A protein surface that mixes exposed backbone, greasy side chains and charges of both signs poses a layered problem: a binder has to replace the water around polar groups while covering the nonpolar ones beside them. The YdcF family protein of Sulfobacillus harzensis presented such a site to a nanobody.

Target sequence: MDMIVILGGADLRARTDFGAHLFHDNLKALVLISGTPQETSTMTRWLTAHGVPDSRQMREAQSYSTWDNARHVGVLLRTMAADTVAVVTSSWHAPRAHAMFARVLRGNEVRLRFCPVPSRTTPWIALLEVLKTTVWLVHRI

Starting nanobody: DVQLQESGGGLVQAGGSLRLSCAASGSIISLYALGWWRQAPGKEREFVARINRDGRTRLADSVKGRFTISIDSAENTLALQMNRLKPEDTAVYYCFAAAYELYWGQGTQVTVSS

Every structure and binding verdict here came from calculation, and none from experiment. Residues are numbered sequentially along each chain, without an antibody numbering scheme.

In the starting model, binder W37, F47, F96, A98, L102 and W104 gathered around target T79, M80 and A81, while binder Y32 lay against target M3 and L30. From the binder's CDR2 loop, R50, R56 and R58 all formed salt bridges with target D83.

The first candidate combined R50D with L102Q and was predicted to bind much more weakly than the start. Binder R50 had paired with target D83 and hydrogen-bonded to the backbone of M80 and A81, while binder L102 had nestled among target M58, L76, T79 and M80. No reliable pose emerged, and either the charge reversal or the polar amide could have been responsible.

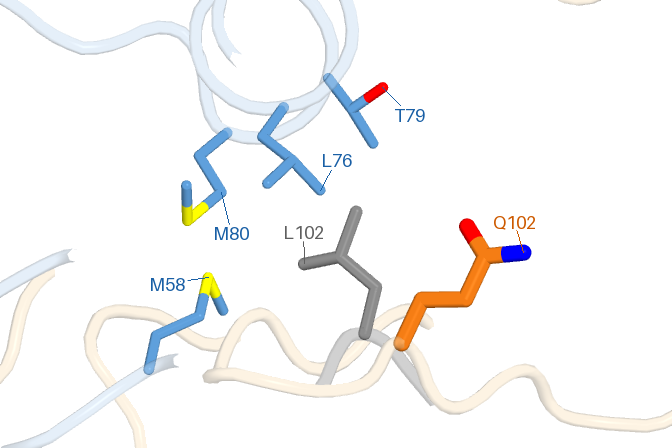
L102Q laid onto the earlier pose, with the old side chain gray, the new one orange, and target M58, L76, T79 and M80 blue. Only one of the repeated predictions is pictured each time, with dashes for its possible hydrogen bonds; the text follows the consensus of the predictions, so the two can differ.

Pairing R50S with Y100F was strongly disfavored by the calculation. The nanobody could not be placed with confidence. Binder Y100 had only grazed target Q57, M58 and R59, so the loss of arginine's reach and charge seemed the likelier cause, although the replacements were not separated.

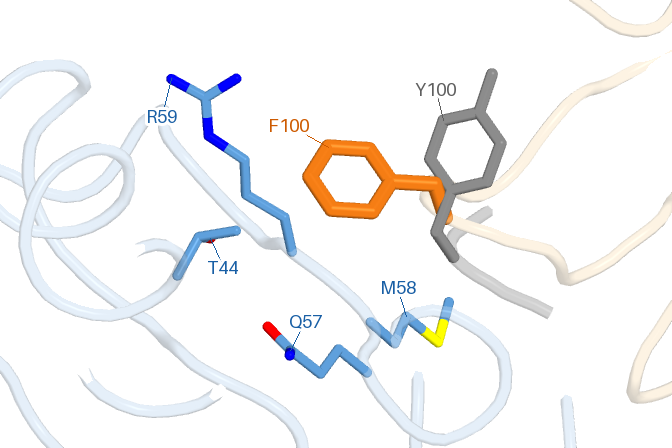
Y100F with target T44, Q57, M58 and R59.

L102M left predicted binding essentially unchanged and was not kept. Of leucine's partners, methionine retained only target T79. Binder N52 gained a hydrogen bond to target D83, perhaps offsetting backbone bonds lost by binder R50 and R58.

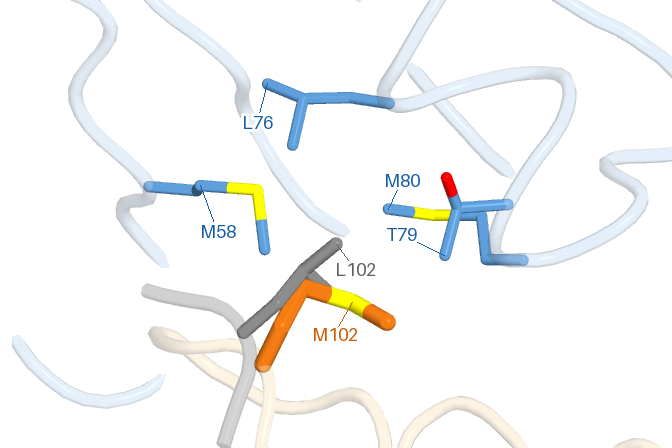
L102M with target M58, L76, T79 and M80.

With R50F and F96W, the nanobody was far less likely to bind, by the model. Phenylalanine could not supply arginine's polar bonds, and tryptophan may have crowded target M80, where binder F96 had rested. There was no dependable pose to distinguish these explanations.

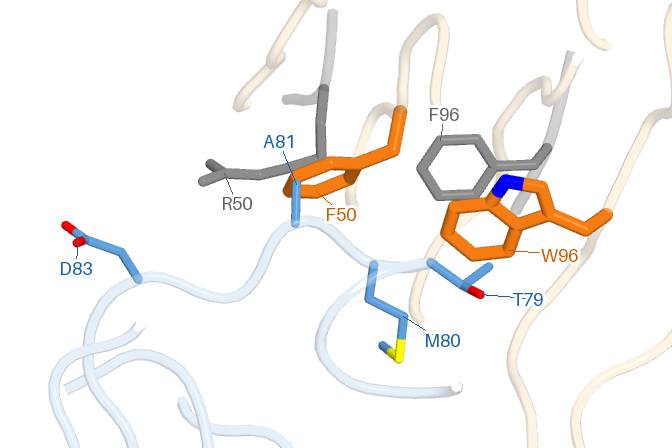
R50F and F96W with target T79, M80, A81 and D83.

N52D was expected to hurt greatly. Binder N52 had merely brushed target D2, yet its replacement left the complex without a credible arrangement. Since aspartate has nearly the shape of asparagine, repulsion from this acidic part of the target was a plausible cause.

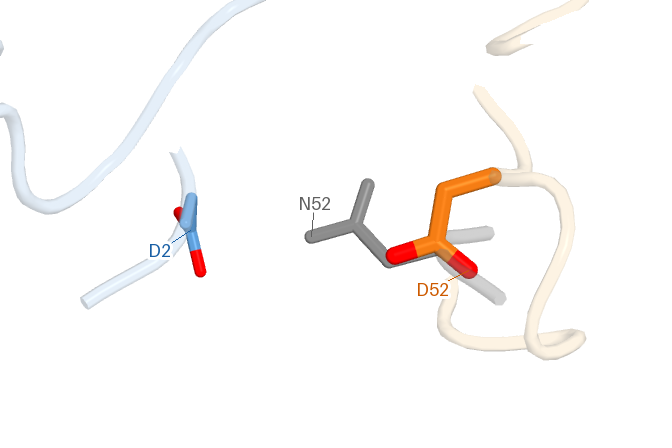
N52D with target D2.

The binder replacement R56H was computed to be unfavorable. Arginine had formed salt bridges with target D2 and D83, whereas the shorter, mostly neutral histidine scarcely reached D83.

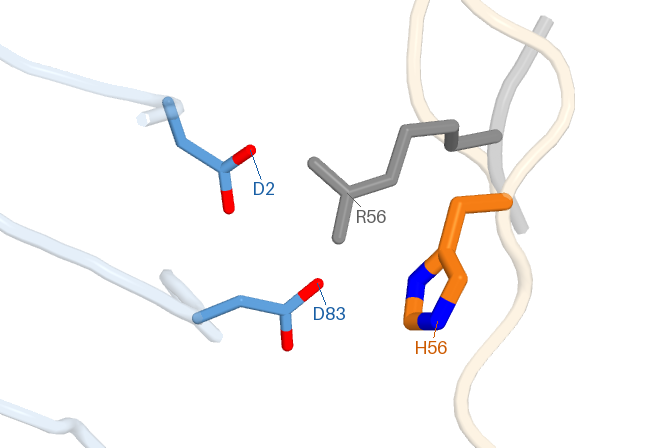
Binder R56H with target D2 and D83.

A candidate carrying R56L and Y100L was predicted to bind more weakly. Binder L56 had no lasting contact in place of the salt bridges, and L100 only skimmed target R59. Binder R50 also lost its pairing with target D83, and new backbone bonds from binder Y32 and R53 apparently did not compensate.

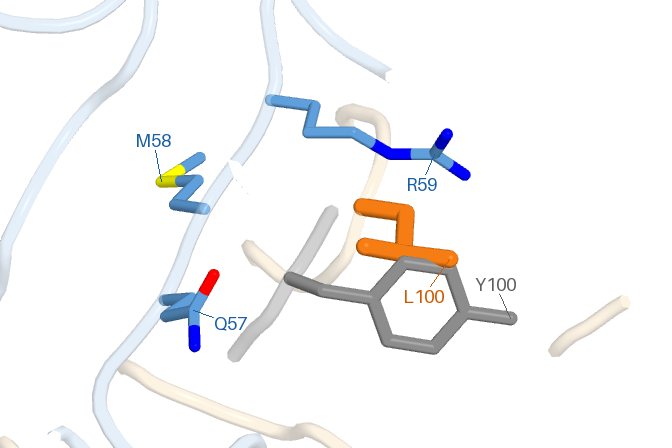
Y100L with target Q57, M58 and R59.

Y32H together with R53D was disfavored by the calculation. Binder D53 turned a like-charge encounter with target R56 into a salt bridge, and the histidine bonded to the backbone of target S55 and Q57, where tyrosine had used that of D2. However, the binder's own R56 lost target D2 and D83, suggesting that gains on one side came at the other's expense.

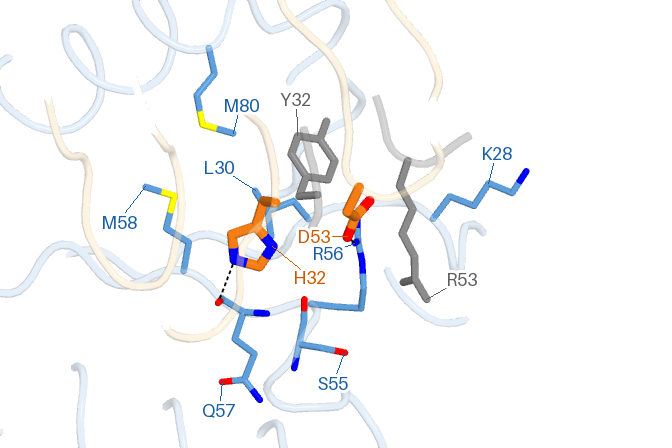
Y32H and R53D with target K28, L30, S55, R56, Q57, M58 and M80.

R56K with R58D made little computed difference, so the start remained the best design so far. Neither new side chain held a steady contact, although the arginines had engaged the target's acidic patch of D2, D83 and E109. The pose shifted, bringing binder Y32 onto target Q57 and M58 and binder Y100 onto target R59, which may have balanced the losses.

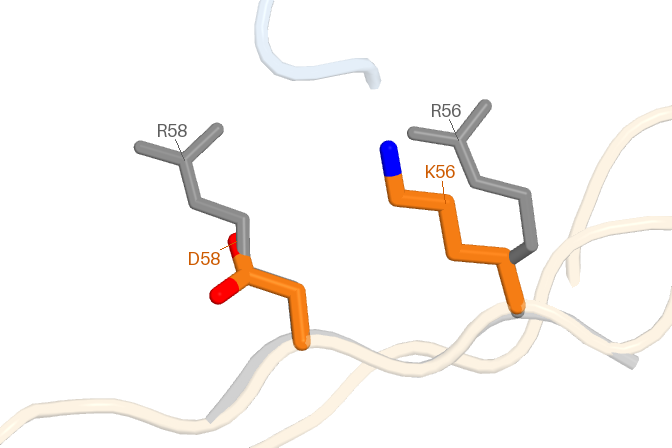
Binder R56K and R58D, with the old binder laid onto the new pose.

The combination of R53N and D54S was predicted to bind more tightly and became the best design so far. Binder R53 had sat near target R56, and binder D54 near target D2, each facing its own charge. Now N53 hydrogen-bonded to the backbone of target K28, while S54 made no persistent contact. Relief of repulsion probably contributed, though neither replacement could be credited alone.

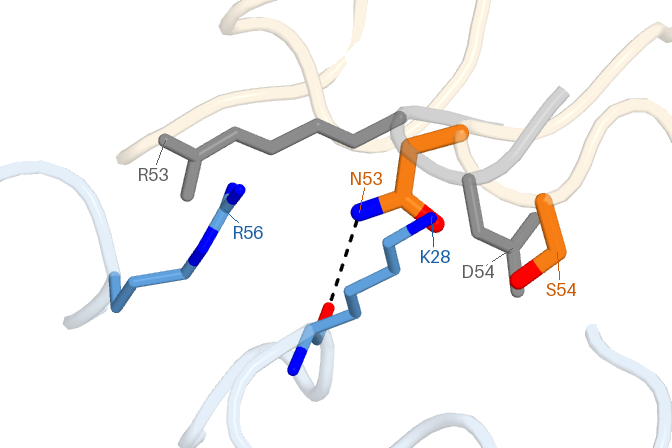
R53N and D54S with target K28 and R56.

Added to that design, Y32H and R58K were favored by the calculation, and both were carried forward. Histidine kept tyrosine's packing against target D2 and L30 but gave up M3, M80 and a hydrogen bond to D2. Lysine retained only the salt bridge to target E109 from arginine's wider network. These thinner contacts did not explain the gain.

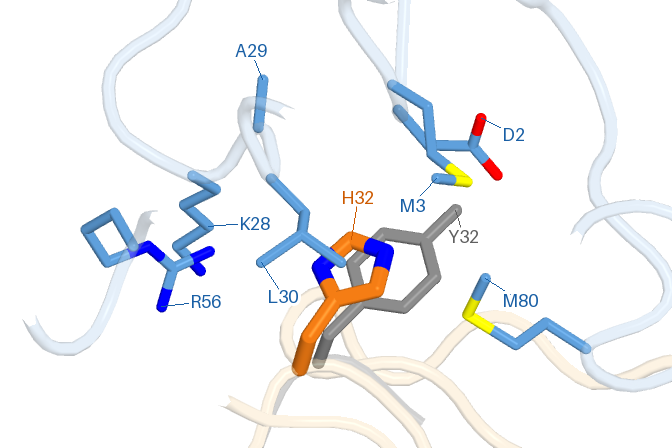
Y32H with target D2, M3, K28, A29, L30, R56 and M80.

K58Y was computed to be highly unfavorable against this new best design. The salt bridge to target E109 vanished, tyrosine found no stable partner, and the pose moved, costing binder W37, F47 and R50 contacts along target T79 to A81. Because aspartate had been tolerated here in another combination, the bulky ring may have mattered as well as the lost charge.

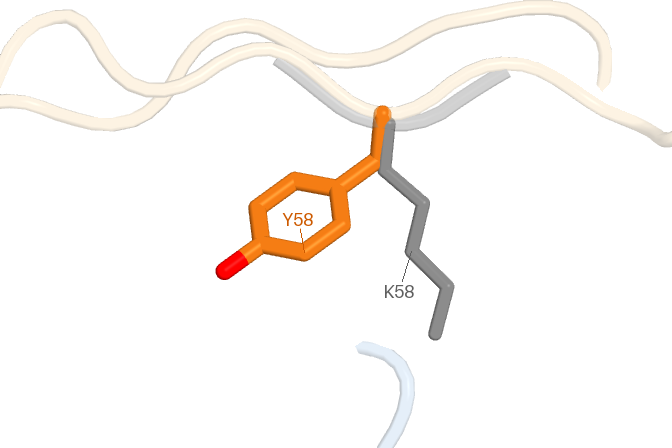
K58Y, with the old binder laid onto the new pose.

On its own, Y100L made binding much less likely, by the model. Tyrosine's light touch on target Q57, M58 and R59 dwindled to R59 alone. Farther away, binder N53 lost target K28 and binder K58 lost target E109, hinting that the tyrosine helped to seat the whole nanobody.

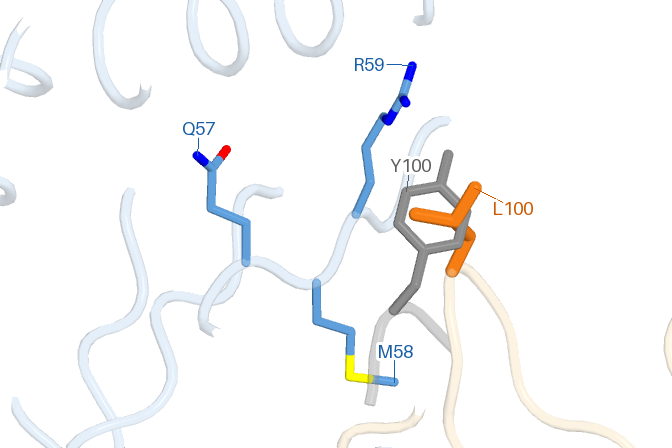
Y100L with target Q57, M58 and R59.

S54D with Y100D was expected to hurt. Binder D54, like the serine, made only glancing contact near target K28, and D100 lost tyrosine's faint hold on the target. In the shifted pose, binder N53 no longer bonded to target K28 and binder L102 left target M80, losses that seemingly outweighed new contacts from binder H32 and K58.

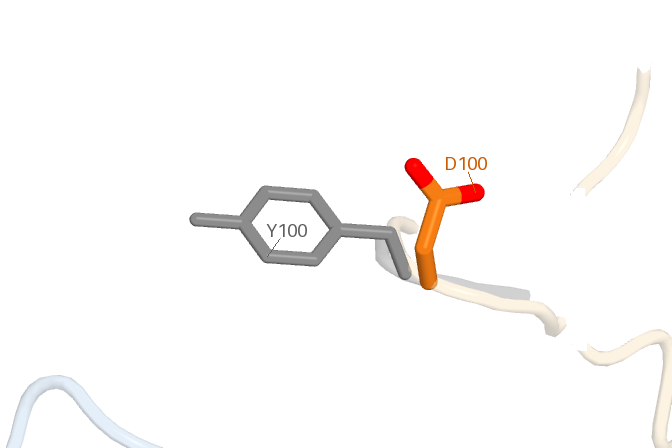
Y100D, with the old binder laid onto the new pose.

The L102D candidate was predicted to bind far more weakly. Leucine had covered target L76, T79 and M80, and aspartate yielded no trustworthy pose. Stripping water from a carboxylate to place it on a largely nonpolar patch was probably too costly.

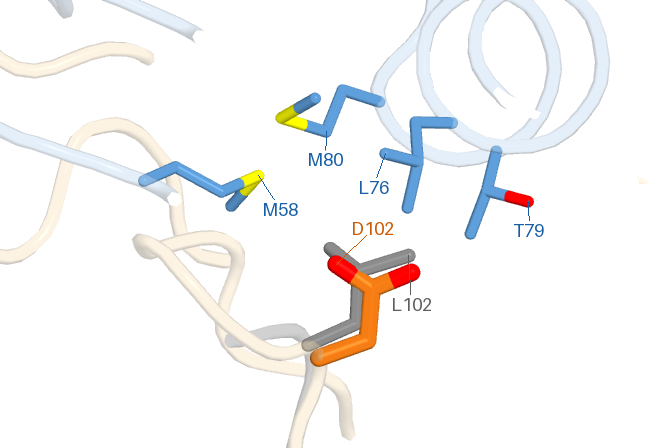
L102D laid onto the earlier pose, with target M58, L76, T79 and M80.

R50E was heavily disfavored by the calculation. Glutamate could not donate arginine's hydrogen bonds to the backbone of target M80 and A81, and would presumably repel D83. As with every other candidate altered at this position, the model found no convincing placement, and here the replacement acted alone.

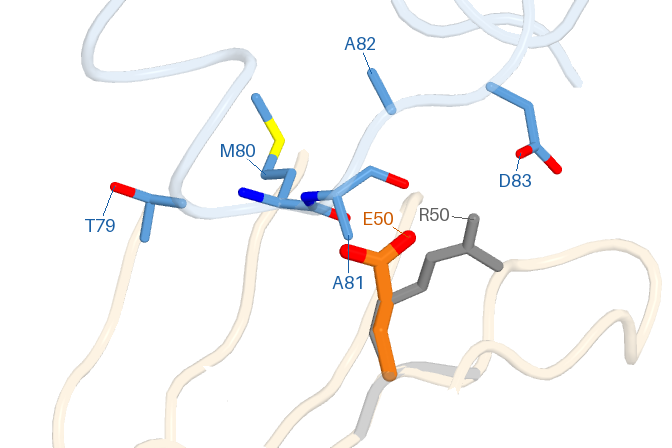
R50E laid onto the earlier pose, with target T79, M80, A81, A82 and D83.

Combining N53D and Y100D was computed to be very unfavorable. Binder D53 exchanged the backbone bond to target K28 for a salt bridge with target R56, while binder D100 hardly touched target M58 and R59. Binder L102 again lost target M80. The new ion pair was evidently insufficient, though the blame could not be divided.

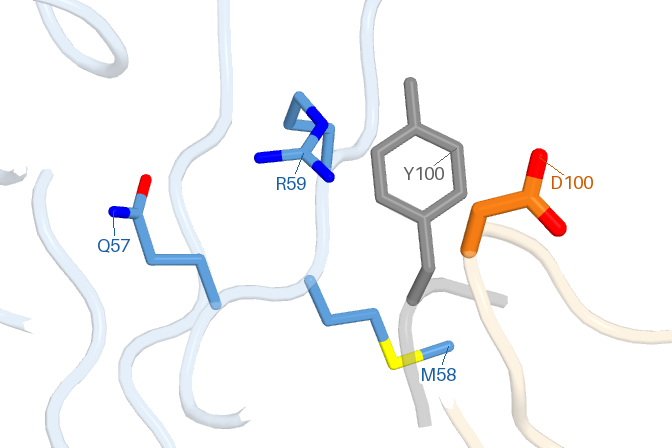
Y100D with target Q57, M58 and R59.

E101R, in CDR3, was expected to help and was kept. Both glutamate and arginine only grazed target M58, so direct contact did not account for the result. Binder H32 gained a hydrogen bond to the backbone of target D2 and binder L102 settled against target M58, suggesting an indirect improvement in fit.

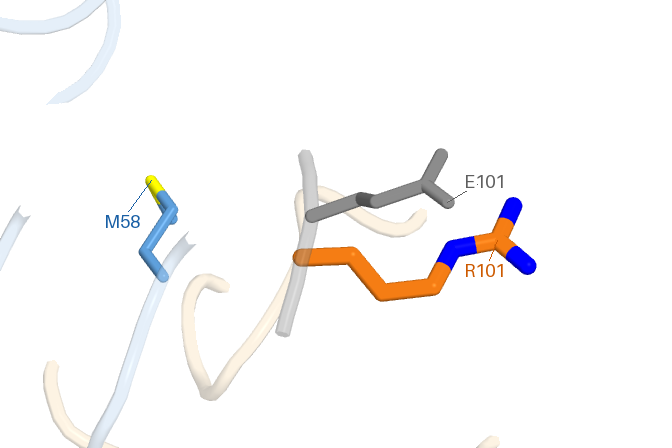
E101R with target M58.

The best design overall carried Y32H, R53N, D54S, R58K and E101R. It had a confidently modelled interface and was predicted to bind much more tightly than the start.

Final nanobody: DVQLQESGGGLVQAGGSLRLSCAASGSIISLHALGWWRQAPGKEREFVARINNSGRTKLADSVKGRFTISIDSAENTLALQMNRLKPEDTAVYYCFAAAYRLYWGQGTQVTVSS

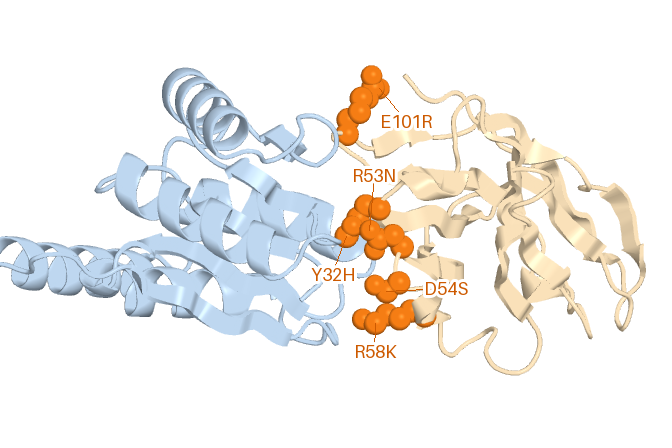
The final complex, with the target pale blue, the binder pale orange and the side chains that differ from the start as orange spheres.

The predictions favored a binder that covered target T79, M80 and A81 with nonpolar and aromatic side chains: W37, F47, F96, A98 and W104, with L102 extending to target M58 and L76. Methionine was tolerated at binder position 102, whereas aspartate was not. The clearest polar requirement was arginine at binder position 50, joining the target backbone to D83, with support from binder R56.

Around this core, the calculation preferred binder H32 against target D2, A29 and L30, introduced together with K58, although that lysine held no steady contact in the final model. It also preferred neutral polar residues at binder positions 52 to 54, tyrosine at 100 and arginine at 101. It argued against acids at 50 and 52, tyrosine at 58, and treating a lightly touching residue as free to change.